# Minibinder mutants against a VapC family toxin

The target was a type II toxin-antitoxin system VapC family toxin from Gammaproteobacteria.

Target sequence: MRYLLDTHVLLWSRASPERLSAEVVALLRSTENTLYVSMATLWECAIKVCIGKLVVPEGFFRIVANDYEILDIELAHLEATLQLPLLHRDPFDRLLVAQARLGGLTLVTRDRNVIRYQVPVVEA

Starting minibinder: MSEEERVERALEVIDELEEEGKLSKVKAALMRFEIYAVAGDDEKAEEAAEDLKSLLKENKSEPPFNFGVFFAEVIKKMLQ

The two are predicted to dock like this:
Amino acid sequence: MRYLLDTHVLLWSRASPERLSAEVVALLRSTENTLYVSMATLWECAIKVCIGKLVVPEGFFRIVANDYEILDIELAHLEATLQLPLLHRDPFDRLLVAQARLGGLTLVTRDRNVIRYQVPVVEA
Amino acid sequence: MSEEERVERALEVIDELEEEGKLSKVKAALMRFEIYAVAGDDEKAEEAAEDLKSLLKENKSEPPFNFGVFFAEVIKKMLQ
Repeated sequence: MRYLLDTHVLLWSRASPERLSAEVVALLRSTENTLYVSMATLWECAIKVCIGKLVVPEGFFRIVANDYEILDIELAHLEATLQLPLLHRDPFDRLLVAQARLGGLTLVTRDRNVIRYQVPVVEA
Repeated sequence: MSEEERVERALEVIDELEEEGKLSKVKAALMRFEIYAVAGDDEKAEEAAEDLKSLLKENKSEPPFNFGVFFAEVIKKMLQ
């Protein structure tokens, strides 16, 4: 299965895996799954670190780049994001929905409101 | 440094990289939008989103990010 992780799932998987459901922990550990992290998620983390809203361990970005497939941001993703209804105010979430739709990925997220966008979701 | 000063520094990094030709206009607009959104400045985030929308109409073949080299350079500058 091909999964796209949102920011919270990524951070919890590294720092607080006990906050994830057993189903999500199992899918993160299975070698049969391909785990994607969006460049948008890495930028969100980097910006939050830069402005003092997030602390990450040393080497966090290098580890994520090594452990996950990094999904780049393309014009089609941005165009699709702008066409999504405003059901959710977080712009990072709408971009992830667009990437999951266009890439045929299942989104792993804590936010049940993302289900409203009719994309395959595993609730974390 | 205050959060506002850190936001200004992050935006300066984006400006510098765009001026140096290391960020396309589309990528720079996206990064400004993300910075304002994280900072919670809804008015500036909306302005950046409108800029991004206009740029997308003009730019039909934007290349993807180069994650390795480019990400490392931007993060280094932002954290200085």

All structures and binding outcomes here are computed predictions, with no experiment behind them.

## The first and last helices

The first mutant, E3S, replaced a glutamate in binder helix 1 that formed a salt bridge with target Lys53. The mutation was predicted to impair binding relative to the starting design. Ser3 hydrogen-bonded to the backbone of target Ile51, which apparently did not make up for the lost charge pair in this setting.

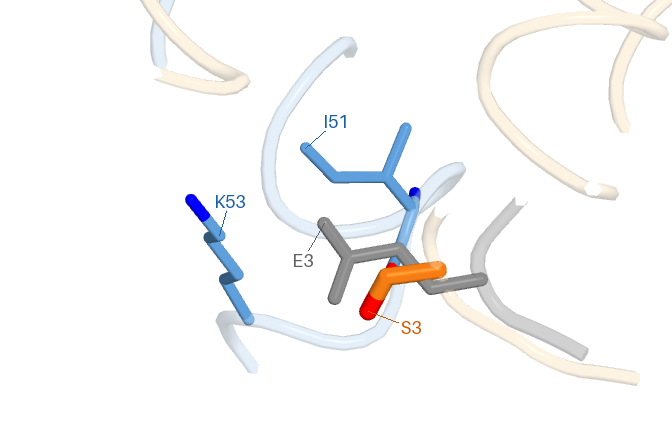
E3S near target Ile51 and Lys53, with the old side chain in gray, the new one in orange and target residues in blue. Dashes in these pictures mark polar contacts in a single prediction; the text goes by what most predictions agree on, which may be fewer bonds.

F71L changed a phenylalanine in binder helix 4 that packed against target Leu42 and Phe61. The mutant was predicted to bind about as well as the current lead, still the starting design. Leu71 rested on target Trp43 instead, so one hydrophobic contact seemed able to stand in for another.

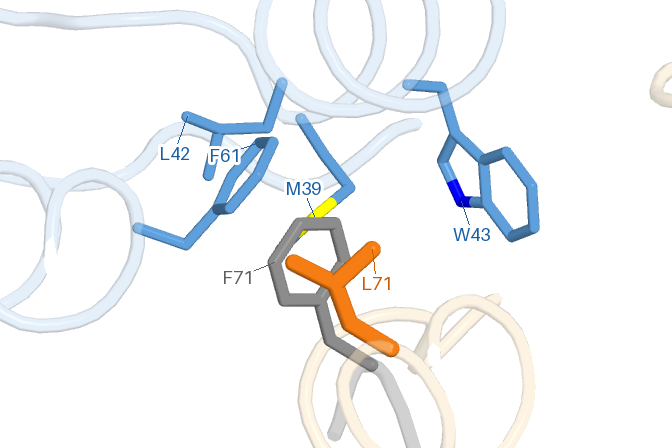
F71L with target Met39, Leu42, Trp43 and Phe61.

## The loop before helix 4 and its surroundings

P64E/N66V altered the binder's loop, where Pro64 lay against target Asp72 and Asn66 made no consistent contact. Compared with the current lead, its predicted binding was judged far worse. No reliable pose emerged. Losing proline may have loosened the loop, and glutamate may have been repelled by the aspartate, but neither mutation was tested alone.

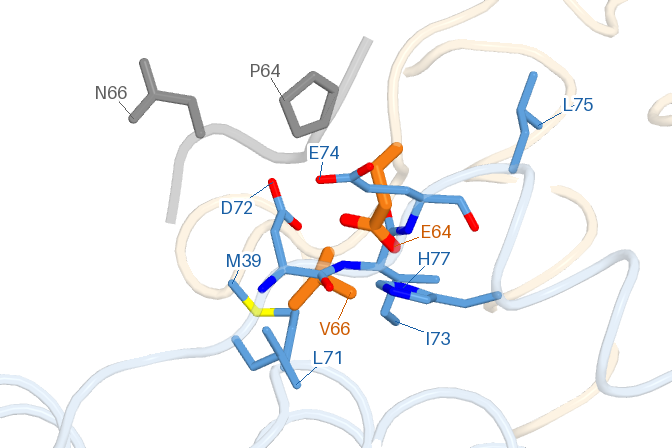
P64E/N66V laid onto the earlier design's pose, near target Asp72, Ile73, Glu74 and Leu75.

L30V/S61A combined a mutation in binder helix 2, where Leu30 packed on target Ile73 and Leu78, with one in the loop, where Ser61 grazed target Leu75. The computed verdict was that binding worsened. Val30 reached only Leu78, and Ala61 had no lasting contact. Shorter side chains may have covered this hydrophobic patch less well, though the pair did not show which mutation mattered.

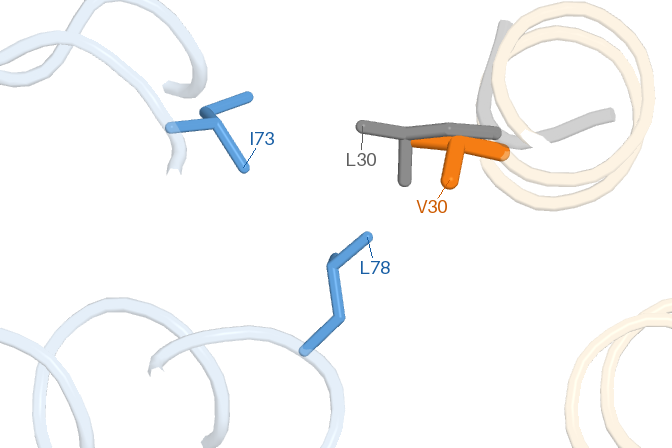
L30V with target Ile73 and Leu78.

F65V shrank a binder loop residue that sat on target Met39 and Ile73. In the model it behaved as a compromised binder. Val65 kept Ile73 and formed a backbone-to-backbone hydrogen bond with it, but lost Met39, while binder Leu30 came away from Ile73. A small branched side chain was probably a poor substitute for a broad ring.

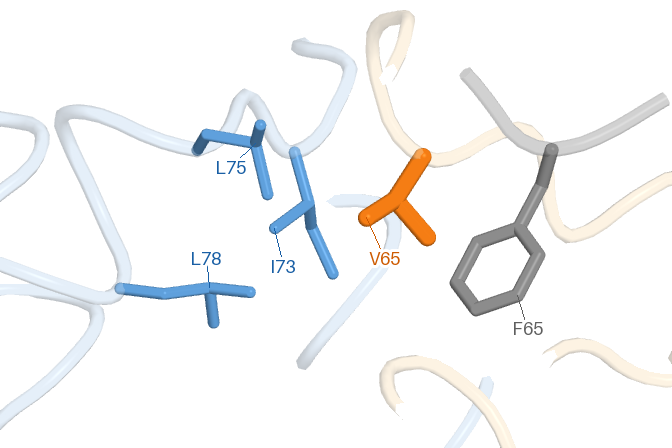
F65V with target Ile73, Leu75 and Leu78, the old binder laid onto the new pose.

F65L/F67Y changed the same phenylalanine along with binder Phe67, which packed on target Met39, Leu42, Ala65 and Ile70. Together they were expected to weaken binding. Leu65 touched target Ile73 and Leu78. Tyr67 lay against target Met39, Trp43 and Ile73 and hydrogen-bonded to Trp43, while binder Leu30 again lost Ile73. The new hydrogen bond apparently could not offset the rearranged packing, for which either mutation could have been responsible.

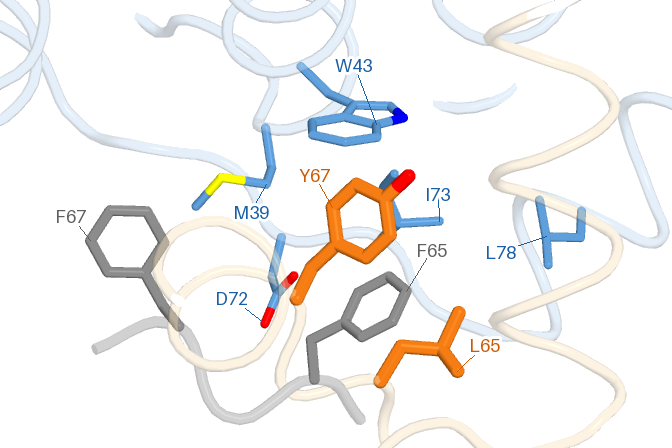
F65L/F67Y with target Met39, Trp43, Asp72, Ile73 and Leu78, the old binder laid onto the new pose.

L30V/F71N shortened binder Leu30, on target Ile73 and Leu78, and put an amide in place of binder Phe71, on target Leu42 and Phe61. This mutant was predicted to bind far worse, and the complex could not be modelled with confidence. Burying polar asparagine among hydrophobic residues was a plausible cause, since leucine had been tolerated there, but Val30 may have contributed.

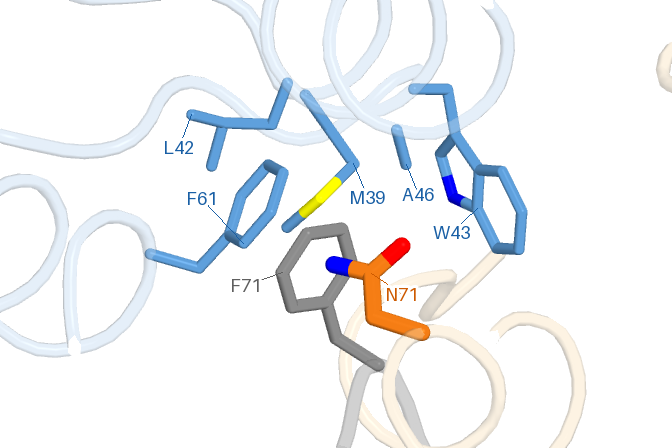
F71N with target Met39, Leu42, Trp43, Ala46 and Phe61.

## Helix 1 at target Ile51

V7L lengthened a binder side chain that rested on target Ile51. Against the current lead, its modelled binding was judged worse. Leu7 still touched Ile51, but binder Val38 no longer did, suggesting that the extra bulk disturbed a neighbour's packing.

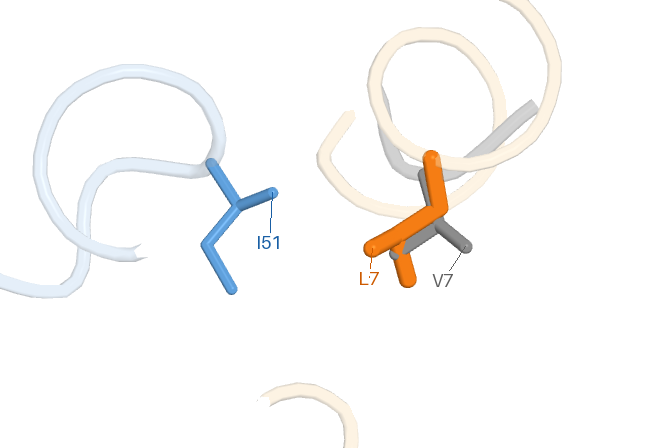
V7L beside target Ile51.

V7F placed an aromatic ring at the same contact between binder Val7 and target Ile51. The predicted verdict was that binding worsened greatly. No dependable pose was found. Taken with the leucine result, this suggested a tight space in which the penalty grew with side-chain size.

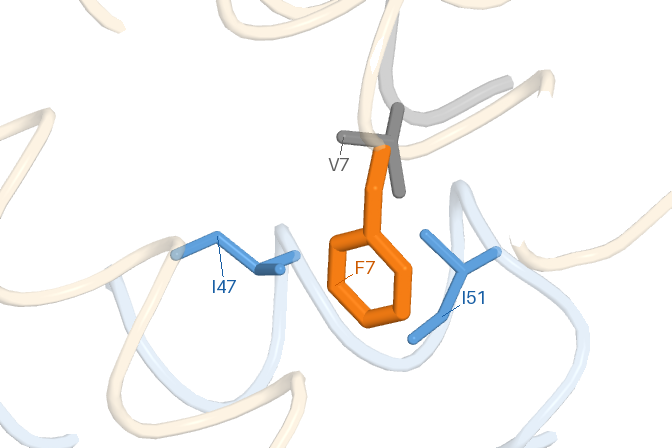
V7F with target Ile47 and Ile51.

## The patches at target Leu75, Ile73 and Val49

V26M changed a valine in binder helix 2 that only brushed target Leu75 and Leu78. It behaved computationally as a weaker binder. Met26 merely skimmed Leu75. Elsewhere, binder Phe71 picked up target Ala46 and binder Met78 lost target Trp43. The longer side chain seemed to gain nothing locally and may have nudged the binder's seating.

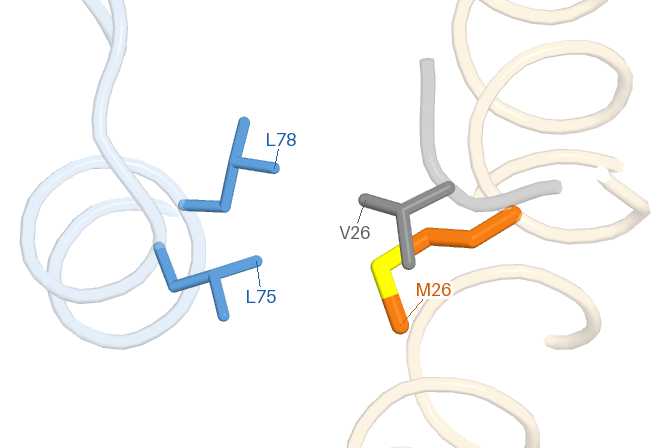
V26M with target Leu75 and Leu78.

S61A, now alone, removed the hydroxyl from the binder serine that lightly touched target Leu75. It was predicted to impair binding. Ala61 made no consistent contact, binder Phe65 gained target Leu75 and Leu78, and binder Phe67 gained target Ile73 but lost Met39. The serine may have helped shape the loop. This mutation could also have accounted for the earlier L30V/S61A result, leaving the effect of Val30 uncertain.

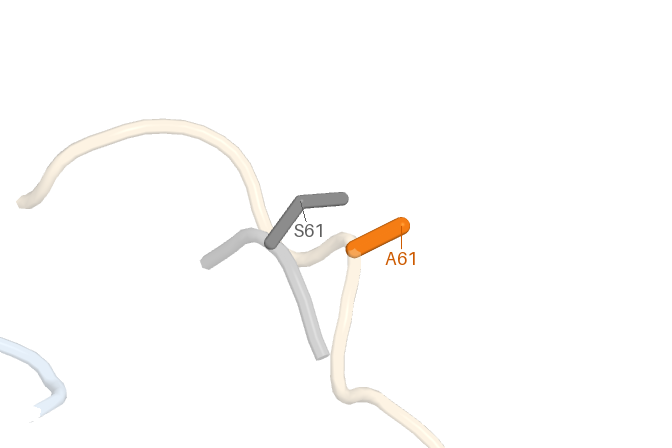
S61A, the old binder laid onto the new pose, with no target residue close enough to be drawn.

F65W enlarged the binder ring that lay on target Met39 and Ile73. The mutant was predicted to bind better, and it became the current lead. Trp65 packed on the same residues, so the contacts alone did not explain the gain. The broader indole may have covered them more fully, consistent with the poorer showing of valine.

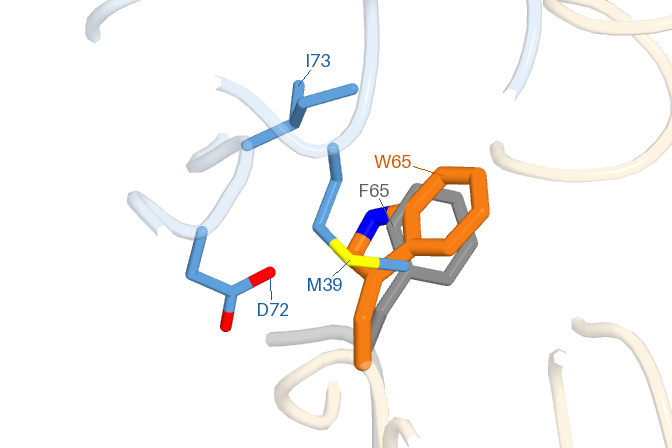
F65W with target Met39, Asp72 and Ile73.

L79V, made on the Trp65 design, shortened a leucine at the end of binder helix 4 that packed on target Val49. Its computed binding was judged worse than that of the current lead. Val79 no longer held any contact with the target. It probably lacked the reach, and valine also suits helices less well than leucine.

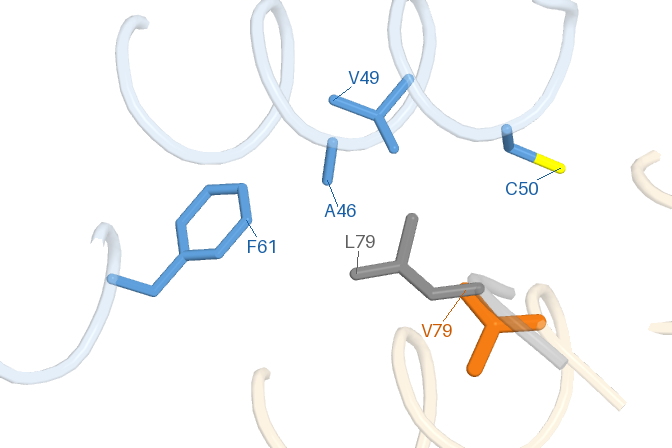
L79V with target Ala46, Val49, Cys50 and Phe61.

## The face around target Trp43 and its flanks

E34H replaced a glutamate in binder helix 2 that lay against target Trp43 and Phe92. The predicted verdict was a large improvement, and the current lead now carried both His34 and Trp65. His34 kept those contacts, added target Pro91 and hydrogen-bonded to Trp43. The gain came despite the loss of a salt bridge between binder Asp42 and target Arg89. A carboxylate is costly to strip of water, so a largely neutral side chain able to hydrogen-bond probably suited this aromatic site much better.

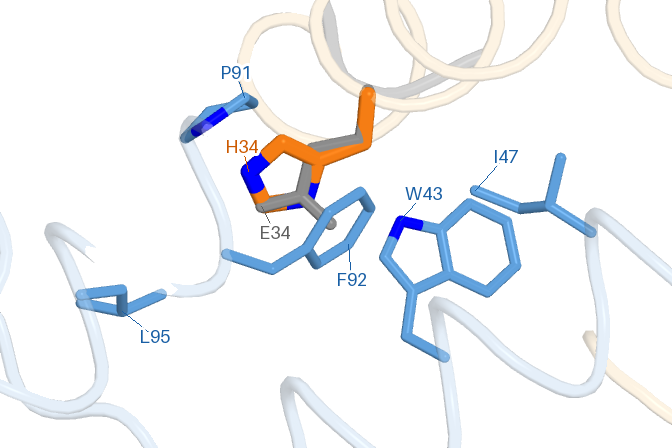
E34H with target Trp43, Ile47, Pro91, Phe92 and Leu95.

E3S was tried again on this design, where binder Glu3 packed on target Ile51 and paired with target Lys53. The mutant behaved in the model as an equivalent of the current lead and was not kept. Ser3 only grazed Ile51, and the salt bridge was gone. That charge pair may have mattered less once His34 was in place, although the contacts did not show why.

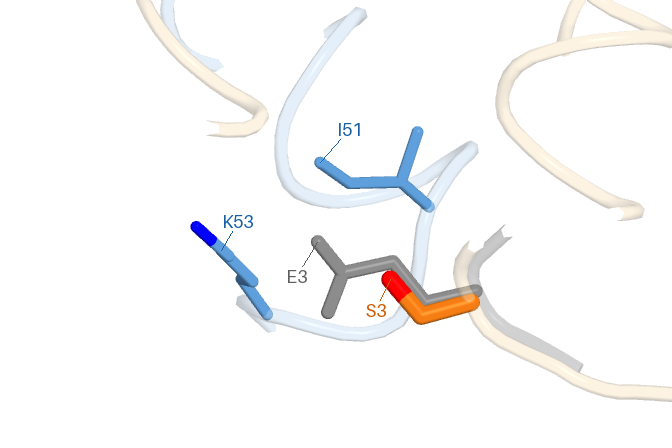
E3S with target Ile51 and Lys53.

W65F/F71L restored phenylalanine where binder Trp65 packed on target Met39 and Ile73 and made a backbone hydrogen bond to target Asp72. It also replaced binder Phe71, still on target Leu42 and Phe61. The pair was predicted to improve binding, and this mutant became the current lead. Phe65 now lay along target Ile73, Glu74, Leu75 and Leu78. Leu71 packed on target Met39 and Trp43, and binder Phe67 also reached Trp43.

Earlier, F71L had made no predicted difference and tryptophan had outperformed phenylalanine at binder position 65. The gain therefore seemed to depend on context, perhaps a joint repacking of the loop and helix 4 alongside His34, and could not be assigned to either mutation.

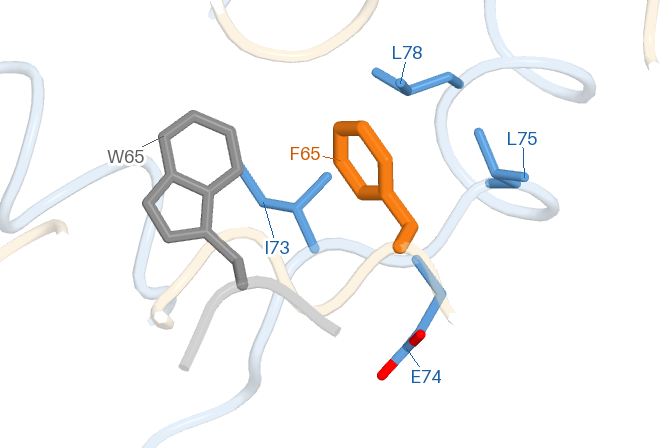
W65F with target Ile73, Glu74, Leu75 and Leu78, the old binder laid onto the new pose.

F67V/M78W shrank one binder residue and enlarged another. Phe67 had packed on target Met39, Trp43 and Ile73, with a backbone hydrogen bond to Asp72, while Met78 lay on target Trp43, Ile47 and Cys50. The mutant was predicted to bind worse. Val67 retained only Met39, and Trp78 added target Ala46. Binder Gly68 also lost its backbone hydrogen bond to Asp72, and binder Arg6 left target Cys50. A loosened loop was a likely cause, though crowding by tryptophan could not be excluded.

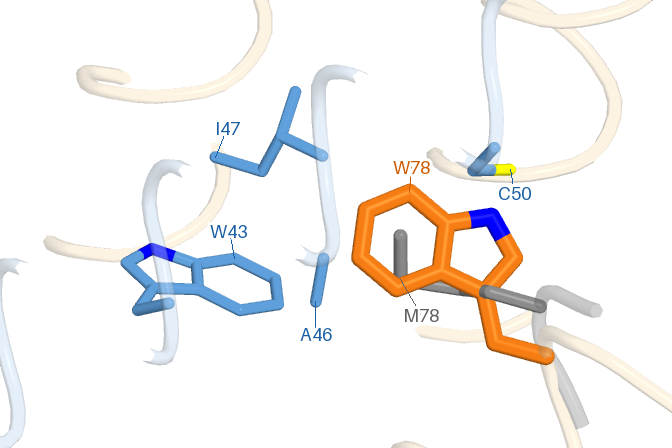
M78W with target Trp43, Ala46, Ile47 and Cys50.

H34N exchanged the binder histidine, which packed on target Trp43, Pro91 and Phe92 and hydrogen-bonded to Trp43, for a smaller amide. Its predicted binding was judged equivalent, and the current lead stayed unchanged. Asn34 lost Pro91 but kept the other contacts, including the hydrogen bond. This suggested that an uncharged hydrogen-bonding group mattered more here than the ring itself.

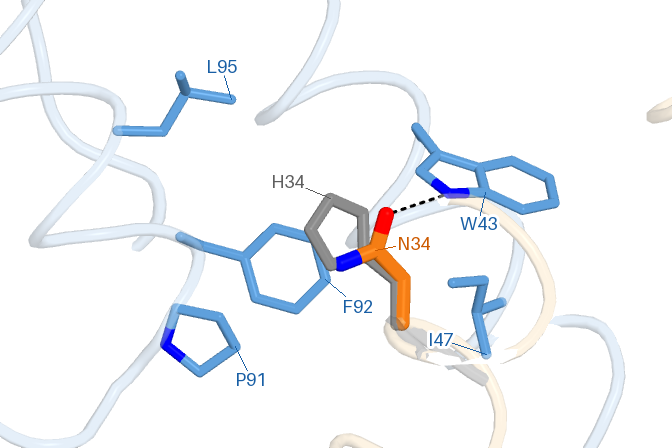
H34N with target Trp43, Ile47, Pro91, Phe92 and Leu95.

## What the predictions favored

The best design was the W65F/F71L mutant. With binder position 65 back to phenylalanine, it differed from the start only by E34H/F71L. It had a confidently modelled interface and was predicted to bind far better than the starting design.

Final minibinder: MSEEERVERALEVIDELEEEGKLSKVKAALMRFHIYAVAGDDEKAEEAAEDLKSLLKENKSEPPFNFGVFLAEVIKKMLQ

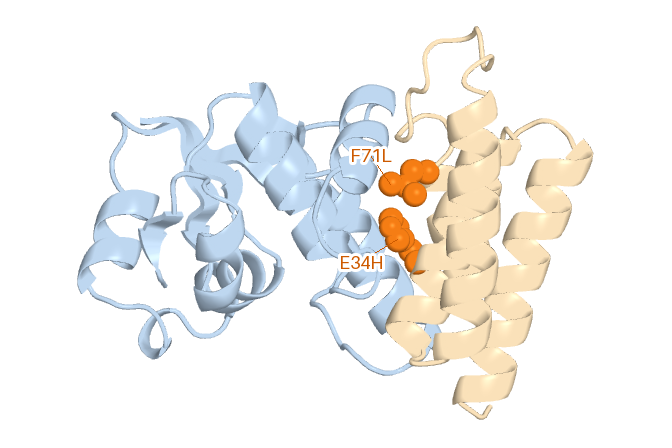
The final complex, with the target in pale blue, the binder in pale orange and the side chains that differ from the start as orange spheres.

The predictions favored a mainly hydrophobic surface centered on target Trp43, which was covered by binder Met31, His34, Ile35, Phe67, Leu71, Val74 and Met78. At binder position 34 they preferred a neutral hydrogen-bond partner, histidine or asparagine, over glutamate. Position 71 accepted leucine or phenylalanine, with leucine in the best combination.

In the binder's loop, they favored aromatic residues at positions 65 and 67, over the target's Met39 and its stretch from Ile73 to Leu78, with backbone hydrogen bonds to target Asp72. Serine was preferred to alanine at binder position 61, despite its slight contact. At the edges, side-chain size had to match the space: valine at binder position 7, sharing target Ile51 with binder Val38, and leucine at position 79 to reach target Val49. The salt bridge from binder Glu3 to target Lys53 seemed helpful at first but dispensable later.

The predictions argued against added bulk at binder position 7, methionine at 26 and valine at 65 or 79. Less certainly, because these came only in paired mutations, they also argued against a polar residue at 71, a small one at 67 and replacing Pro64.